A phenylalanine on a strand of large ribosomal subunit protein uL24 from Streptomyces avermitilis lay at the centre of the site addressed by a 122-residue nanobody. All structures and binding outcomes here were computed, and none was measured.

Target: MKIKKGDTVQVITGKDKGKQGKVIAAYPRDERVLVEGVNRVKKHTKAGPTAGGSQAGGIVTTEAPIHVSNVQLVVEKDGNKVVTRVGYRFDDEGNKIRVAKRTGEDI

Starting nanobody: QVQLQESGGGLVQAGDSLRLSCTTSGSIRKIDVTGWFRQAPGEEREFGASIYDGGVTKYADSVKGRFTISRDNAKNTVYLQMNSLKAEDTAVYYCAAIAELSLSSSEDDVYWGQGTQVTVSS

The two are predicted to dock like this:
Amino acid sequence: MKIKKGDTVQVITGKDKGKQGKVIAAYPRDERVLVEGVNRVKKHTKAGPTAGGSQAGGIVTTEAPIHVSNVQLVVEKDGNKVVTRVGYRFDDEGNKIRVAKRTGEDI
Amino acid sequence: QVQLQESGGGLVQAGDSLRLSCTTSGSIRKIDVTGWFRQAPGEEREFGASIYDGGVTKYADSVKGRFTISRDNAKNTVYLQMNSLKAEDTAVYYCAAIAELSLSSSEDDVYWGQGTQVTVSS
């Protein structure tokens, strides 16, 4: 998967189009990522016992995974944010290195 | 899967030219970059030249001005034109590609050819 944990991405399709956030988890098998501030969903927590007694249920908002095809990498060049696809280059030994296709610079 | 086949190696004299070919085949969706590497006996493999899917080329300083990498997409072939050959260019030349497979959603991988011998006599 070309997008990795720690990358900054922009949502390019769907309800969160245009939002940017940091990838906080990556799920390569599912081709999904968890992006901070993106695809936030409400879920109900149930009331239950705690060490201090019973706690009332409530609603929490948390990020849900999105498919990696819905995002592109965001990099910084000369103080500007640039949305880009990920490419590759060879190092001198023949290993692959991620590069930002729009800037040509290493990620 | 993905196969890279080098050809065009051989024995030449210093000052001669030689053209290597690298033909790719298999279930490839996209090739991001193709490169030529070389390894002389007892030495580590070193970068020679690369060509990107957009046509941009890069060269090691040791071959810049003498070697030219090019691509023929119709033949799925990348060429290395080697001019003004020197004894120090004697090596096994390997073609390599970073490619995305047709059936996989996995990260792109590096694929290597078997190598072709280039020997430059003085």

Numbering was sequential along each chain, without an antibody scheme. The phenylalanine, target F90, met binder V33, F37, A96 and I98. Each step changed binder positions in the reference, the best design so far, initially the starting nanobody.

Step 1 changed K to E at position 30 and T to G at 34 (CDR1), and I to F at 98 (CDR3). K30 had lain near target K101, T34 had grazed F90, and I98 had packed against Y88, F90 and K96. The variant's predicted hold was far weaker. No reliable pose emerged; phenylalanine may have crowded the target's rings.

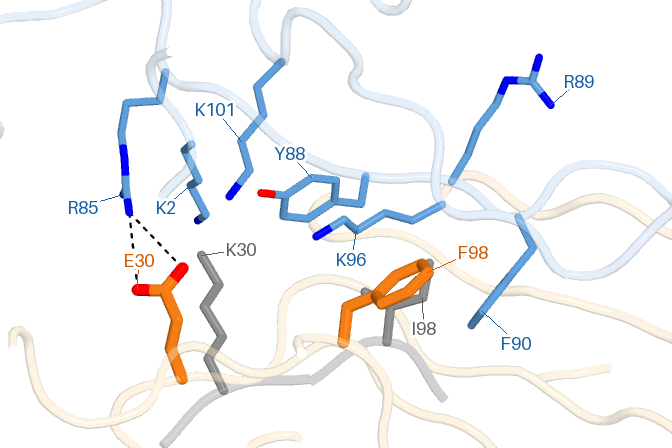
Changes at 98 and 30 near target Y88, F90 and K101, with old side chains gray, new ones orange and target residues blue. These views use one predicted model apiece and draw its polar contacts as dashes; a bond that most other predictions lack is treated as absent in the text.

Step 2 changed I to E at 98, against target Y88 and F90, and E to K at 107 (CDR3), previously salt-bridged to target K96. This greatly weakened the predicted interaction. No pose was dependable, plausibly because charge entered a nonpolar contact and lysine faced lysine.

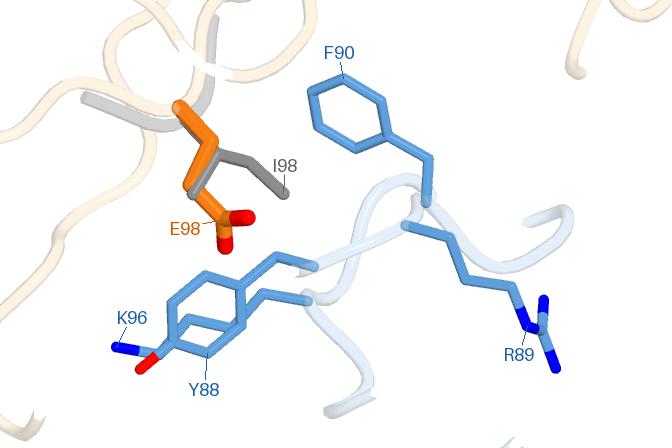
I to E at 98, overlaid on the reference pose beside target Y88, F90 and K96.

Step 3 changed D to V at 32 (CDR1), which had brushed target Y88 and K101, and D to S at 108 (CDR3), which had contacted Y88 and K96. The variant was predicted to bind more tightly and became the reference. S108 kept those contacts and added a hydrogen bond to Y88, while binder I98 reached target R89. Uncharged neighbours may have suited the tyrosine better.

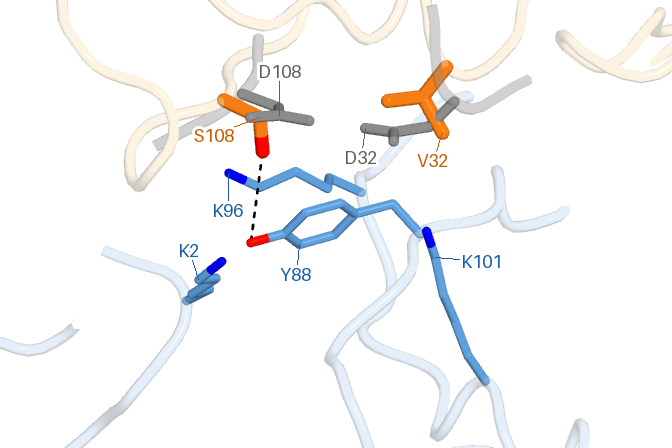
Changes at 108 and 32 beside target Y88, K96 and K101.

Step 4 changed S to D at 106, S to P at 108 and D to N at 109 (all CDR3). These had respectively skimmed target E31, hydrogen-bonded to Y88 and skimmed K96. Predicted binding shifted unfavorably. N109 rested against K96, but D106 and P108 made no stable contact, suggesting a displaced loop.

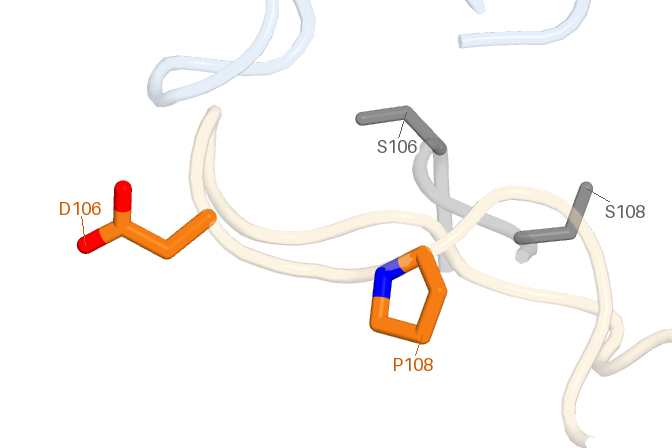
Changes at 108 and 106, with the old binder overlaid on the new pose.

Step 5 changed L to D at 101 (CDR3), which had lacked lasting contacts, and S to D at 106, lightly touching target E31. The predicted hold was weaker. Neither aspartate engaged the target. Binder D109 paired with target K96, but binder E107 left target M1, perhaps the greater loss.

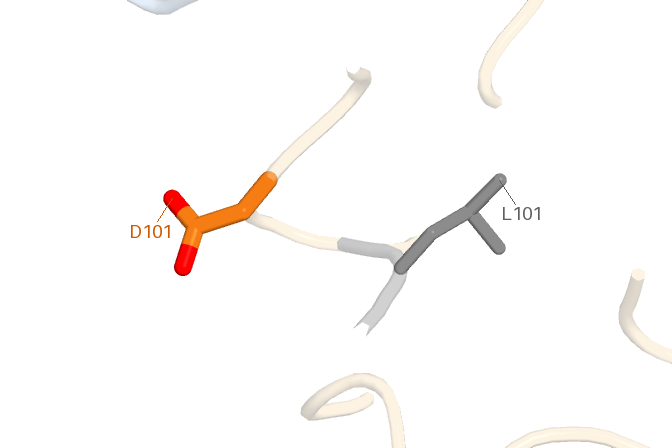
L to D at 101, with the old binder overlaid on the new pose.

Step 6 changed D to F at 109 and V to L at 110 (CDR3), which had respectively grazed and packed against target K96. The pair weakened the predicted interaction. L110 met F90 instead, and the binder lost contacts with target M1 and R89, possibly because added bulk moved the loop.

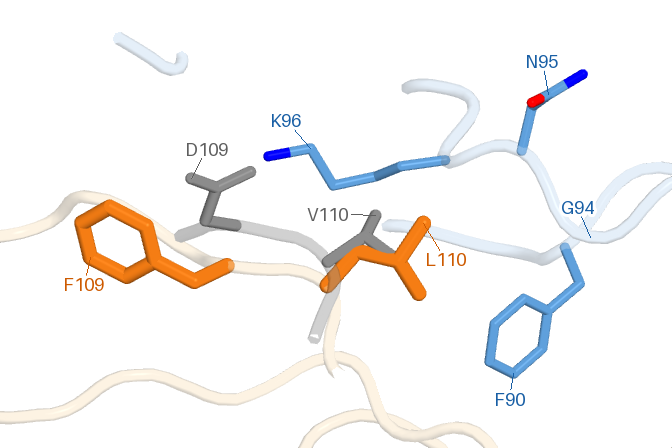
Changes at 110 and 109 beside target F90 and K96.

Step 7 changed E to F at 100 (CDR3), previously without stable contacts, and S to E at 108, hydrogen-bonded to target Y88. The variant was expected to bind far less tightly. No credible pose formed; glutamate may have been too long beside Y88.

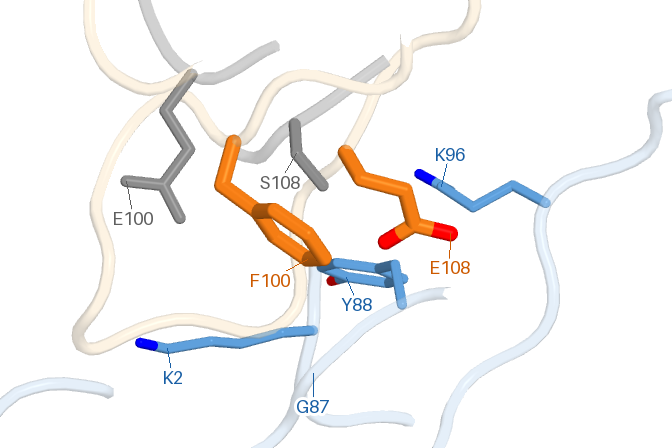
Changes at 108 and 100, overlaid on the reference pose near target K2, Y88 and K96.

Step 8 changed V to E at 32, at the edge of target Y88, and I to W at 98, nestled against Y88, R89, F90 and K96. Predicted binding fell sharply. The pose became uncertain, consistent with tryptophan overfilling that space or charge being unwelcome beside Y88.

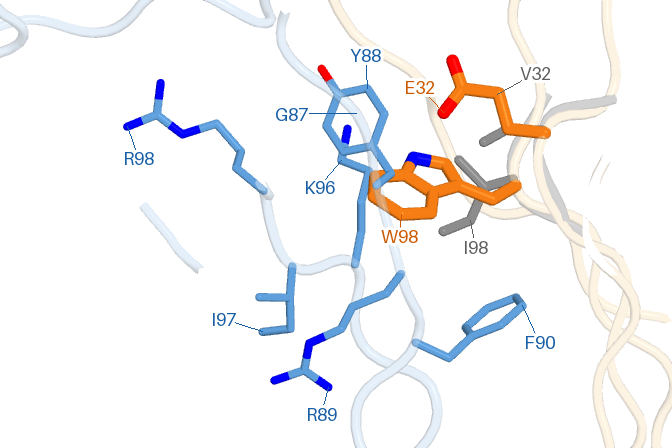
Changes at 98 and 32, overlaid on the reference pose beside target Y88, F90 and K96.

Step 9 changed K to R at 30, near target K101, L to D at 101, without lasting contacts, and S to D at 106, skimming target E31. The modelled hold was weaker. D101 bonded to target K2, Y88 and K96, but binder E107 lost M1 and S108 lost its packing on Y88. The new polar contacts apparently did not compensate.

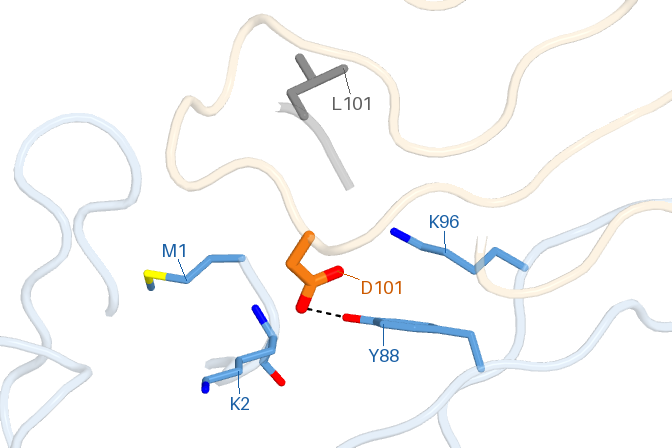
L to D at 101 near target K2, Y88 and K96, with the old binder overlaid on the new pose.

Step 10 changed G to Y at 35 (CDR1), Y to K at 52 (CDR2) and S to F at 104 (CDR3). G35 and Y52 had grazed target F90, and S104 had grazed E31. This greatly weakened the predicted interaction. No pose was trustworthy; tyrosine at 35 may have taken room that F90 needed.

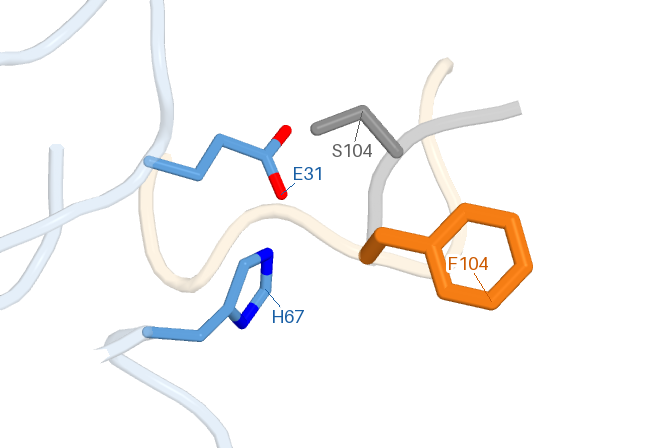
S to F at 104, overlaid on the reference pose near target E31 and H67.

Step 11 changed G to D at 35 and A to L at 96 (CDR3), both adjoining target F90, and S to T at 104, brushing E31. The variant was expected to bind far less tightly. It found no reliable pose, plausibly through charge and bulk beside F90.

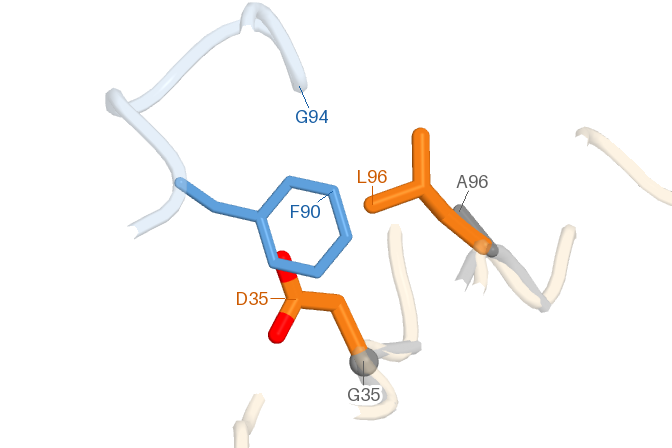
Changes at 96 and 35, overlaid on the reference pose beside target F90 and G94.

Step 12 changed V to R at 33 (CDR1), E to G at 107 and S to F at 108, previously against target F90, M1 and Y88, respectively. Predicted binding shifted very unfavorably. The nanobody relocated, with R33 near target R40 and T62 and F108 against V41 and K43, probably because several original anchors vanished together.

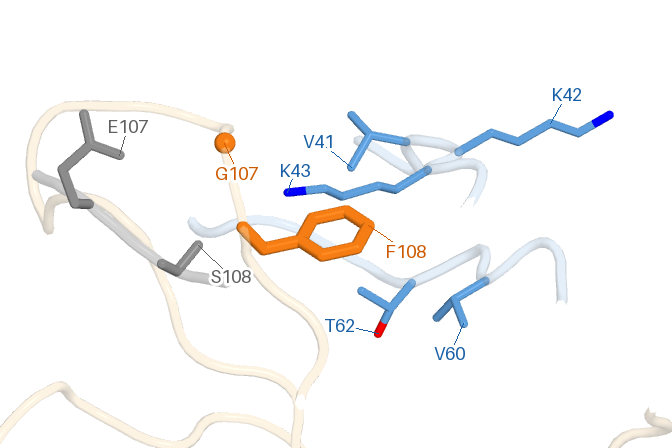
Changes at 108 and 107 near target V41, K43 and T62, with the old binder overlaid on the new pose.

Step 13 changed V to N at 33, G to Q at 35 and Y to F at 52, all bordering target F90. The predicted hold was weaker. In a different pose, Q35 hydrogen-bonded to the backbone of target T61 and F52 met I24. Polar amides likely made a poor seat for F90.

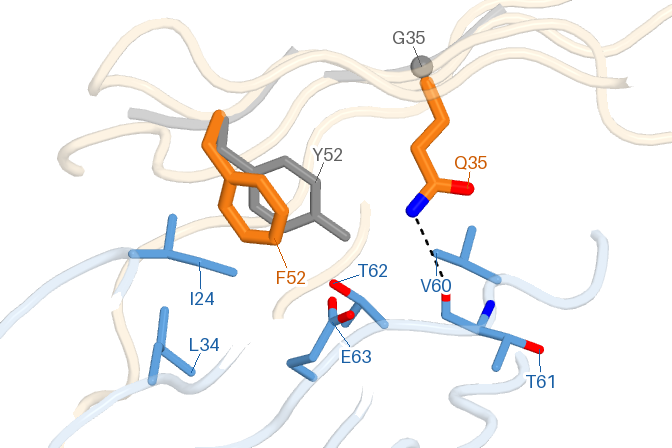
Changes at 52 and 35 near target I24 and T61, with the old binder overlaid on the new pose.

Step 14 changed A to Y at 96, A to L at 97 and S to Y at 105 (all CDR3). Both alanines had adjoined target F90; S105 had lacked stable contacts. The predicted interaction was much weakened. No dependable pose remained, again suggesting crowding around F90.

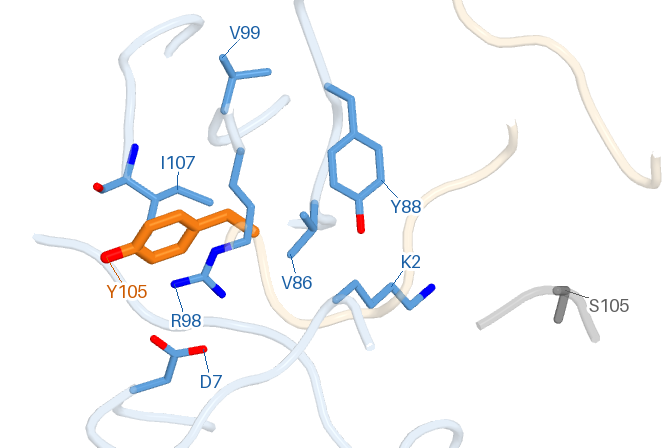
S to Y at 105, overlaid on the reference pose near target K2, Y88 and R98.

Step 15 changed G to I at 35 and A to W at 96, both beside target F90, and E to L at 107, hydrogen-bonded to the backbone of M1. The variant was expected to bind far less tightly. Its pose was unresolved; the larger side chains probably excluded F90, and leucine could not supply that hydrogen bond.

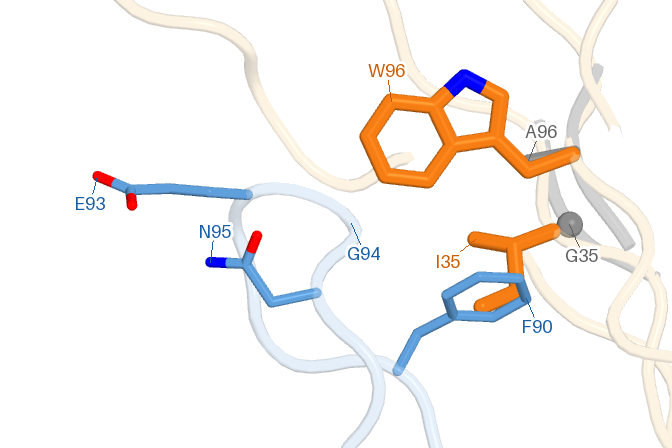
Changes at 96 and 35, overlaid on the reference pose beside target F90 and G94.

Step 16 changed V to A at 32 and Y to A at 52, both lightly touching target Y88, and V to I at 110, against K96. Predicted binding stayed about where it was, and the reference was kept. A32 packed against Y88 and I110 against F90, N95 and K96, while A52 lost contact. Gains and losses presumably balanced.

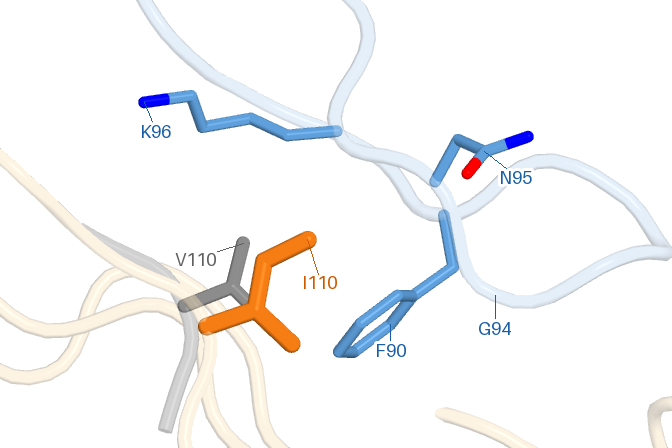
V to I at 110 beside target F90, N95 and K96.

Step 17 changed L to D at 101, without lasting contacts, S to D at 106, skimming target E31, and S to P at 108, hydrogen-bonded to Y88. The predicted hold was stronger, and this variant became the reference. P108 packed against Y88 and kept the backbone bond to K96, and binder E107 gained salt bridges to target K4 and K96. D101 stayed unengaged and D106 neared the like-charged E31. Only the proline distinguished this variant from step 5, so it may have steadied the loop, although it had not sufficed in step 4.

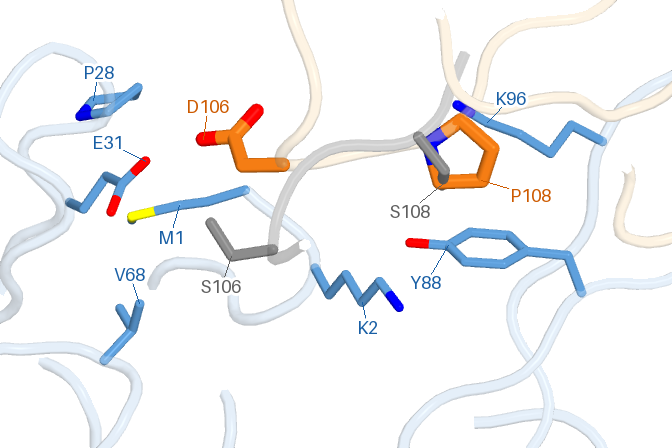
Changes at 108 and 106 near target E31, Y88 and K96.

Step 18 changed A to V at 97, grazing target F90, and D to Y at 109, grazing K96. The pair greatly weakened the predicted interaction. No reliable pose emerged. Such slight contacts did not explain the loss, though added bulk may have distorted CDR3.

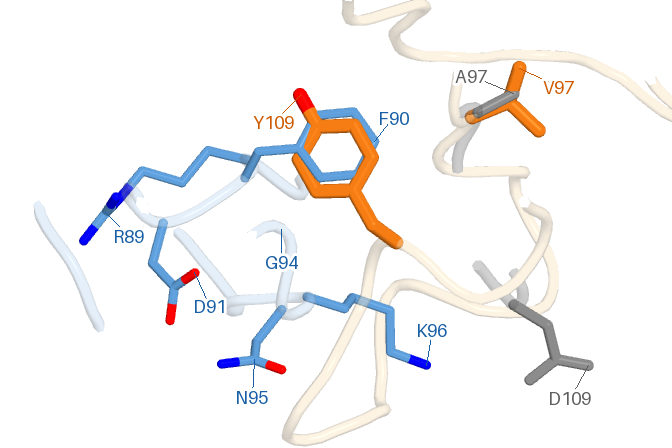
Changes at 109 and 97, overlaid on the reference pose near target F90 and K96.

The best design came from step 17 and carried V32, D101, D106 and P108. It was predicted to bind far better than the start, with moderate confidence in its interface.

Final nanobody: QVQLQESGGGLVQAGDSLRLSCTTSGSIRKIVVTGWFRQAPGEEREFGASIYDGGVTKYADSVKGRFTISRDNAKNTVYLQMNSLKAEDTAVYYCAAIAEDSLSSDEPDVYWGQGTQVTVSS

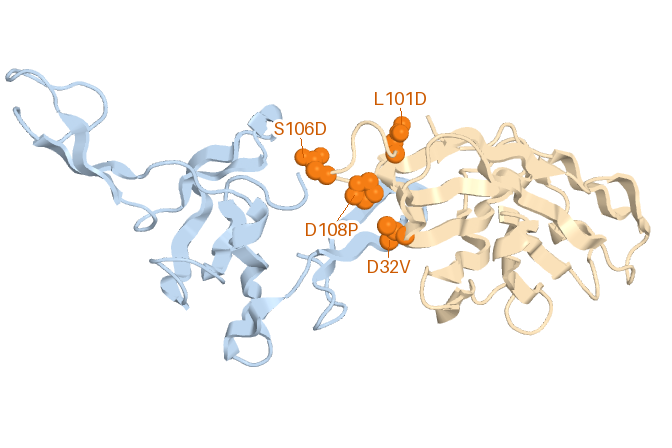
The final complex, with the target pale blue, the binder pale orange and side chains differing from the start as orange spheres.

Overall, the predictions favored a compact, nonpolar seat for target F90, formed by binder V33, G35, F37, A96 and I98, with framework F47 bonded backbone to backbone with target D92 and W112 against target G94. They also favored glutamate at 107 facing target M1, K4 and K96, and a small uncharged residue at 108 beside Y88: serine or, alongside D101 and D106, proline. Binder positions 32, 52 and 110 tolerated some variation. Choices to avoid were larger side chains at 35 and 96 to 98, polar or charged ones around F90, bulk at 108 or 109, and loss of the acid at 107, although each was tested only in combination with other changes.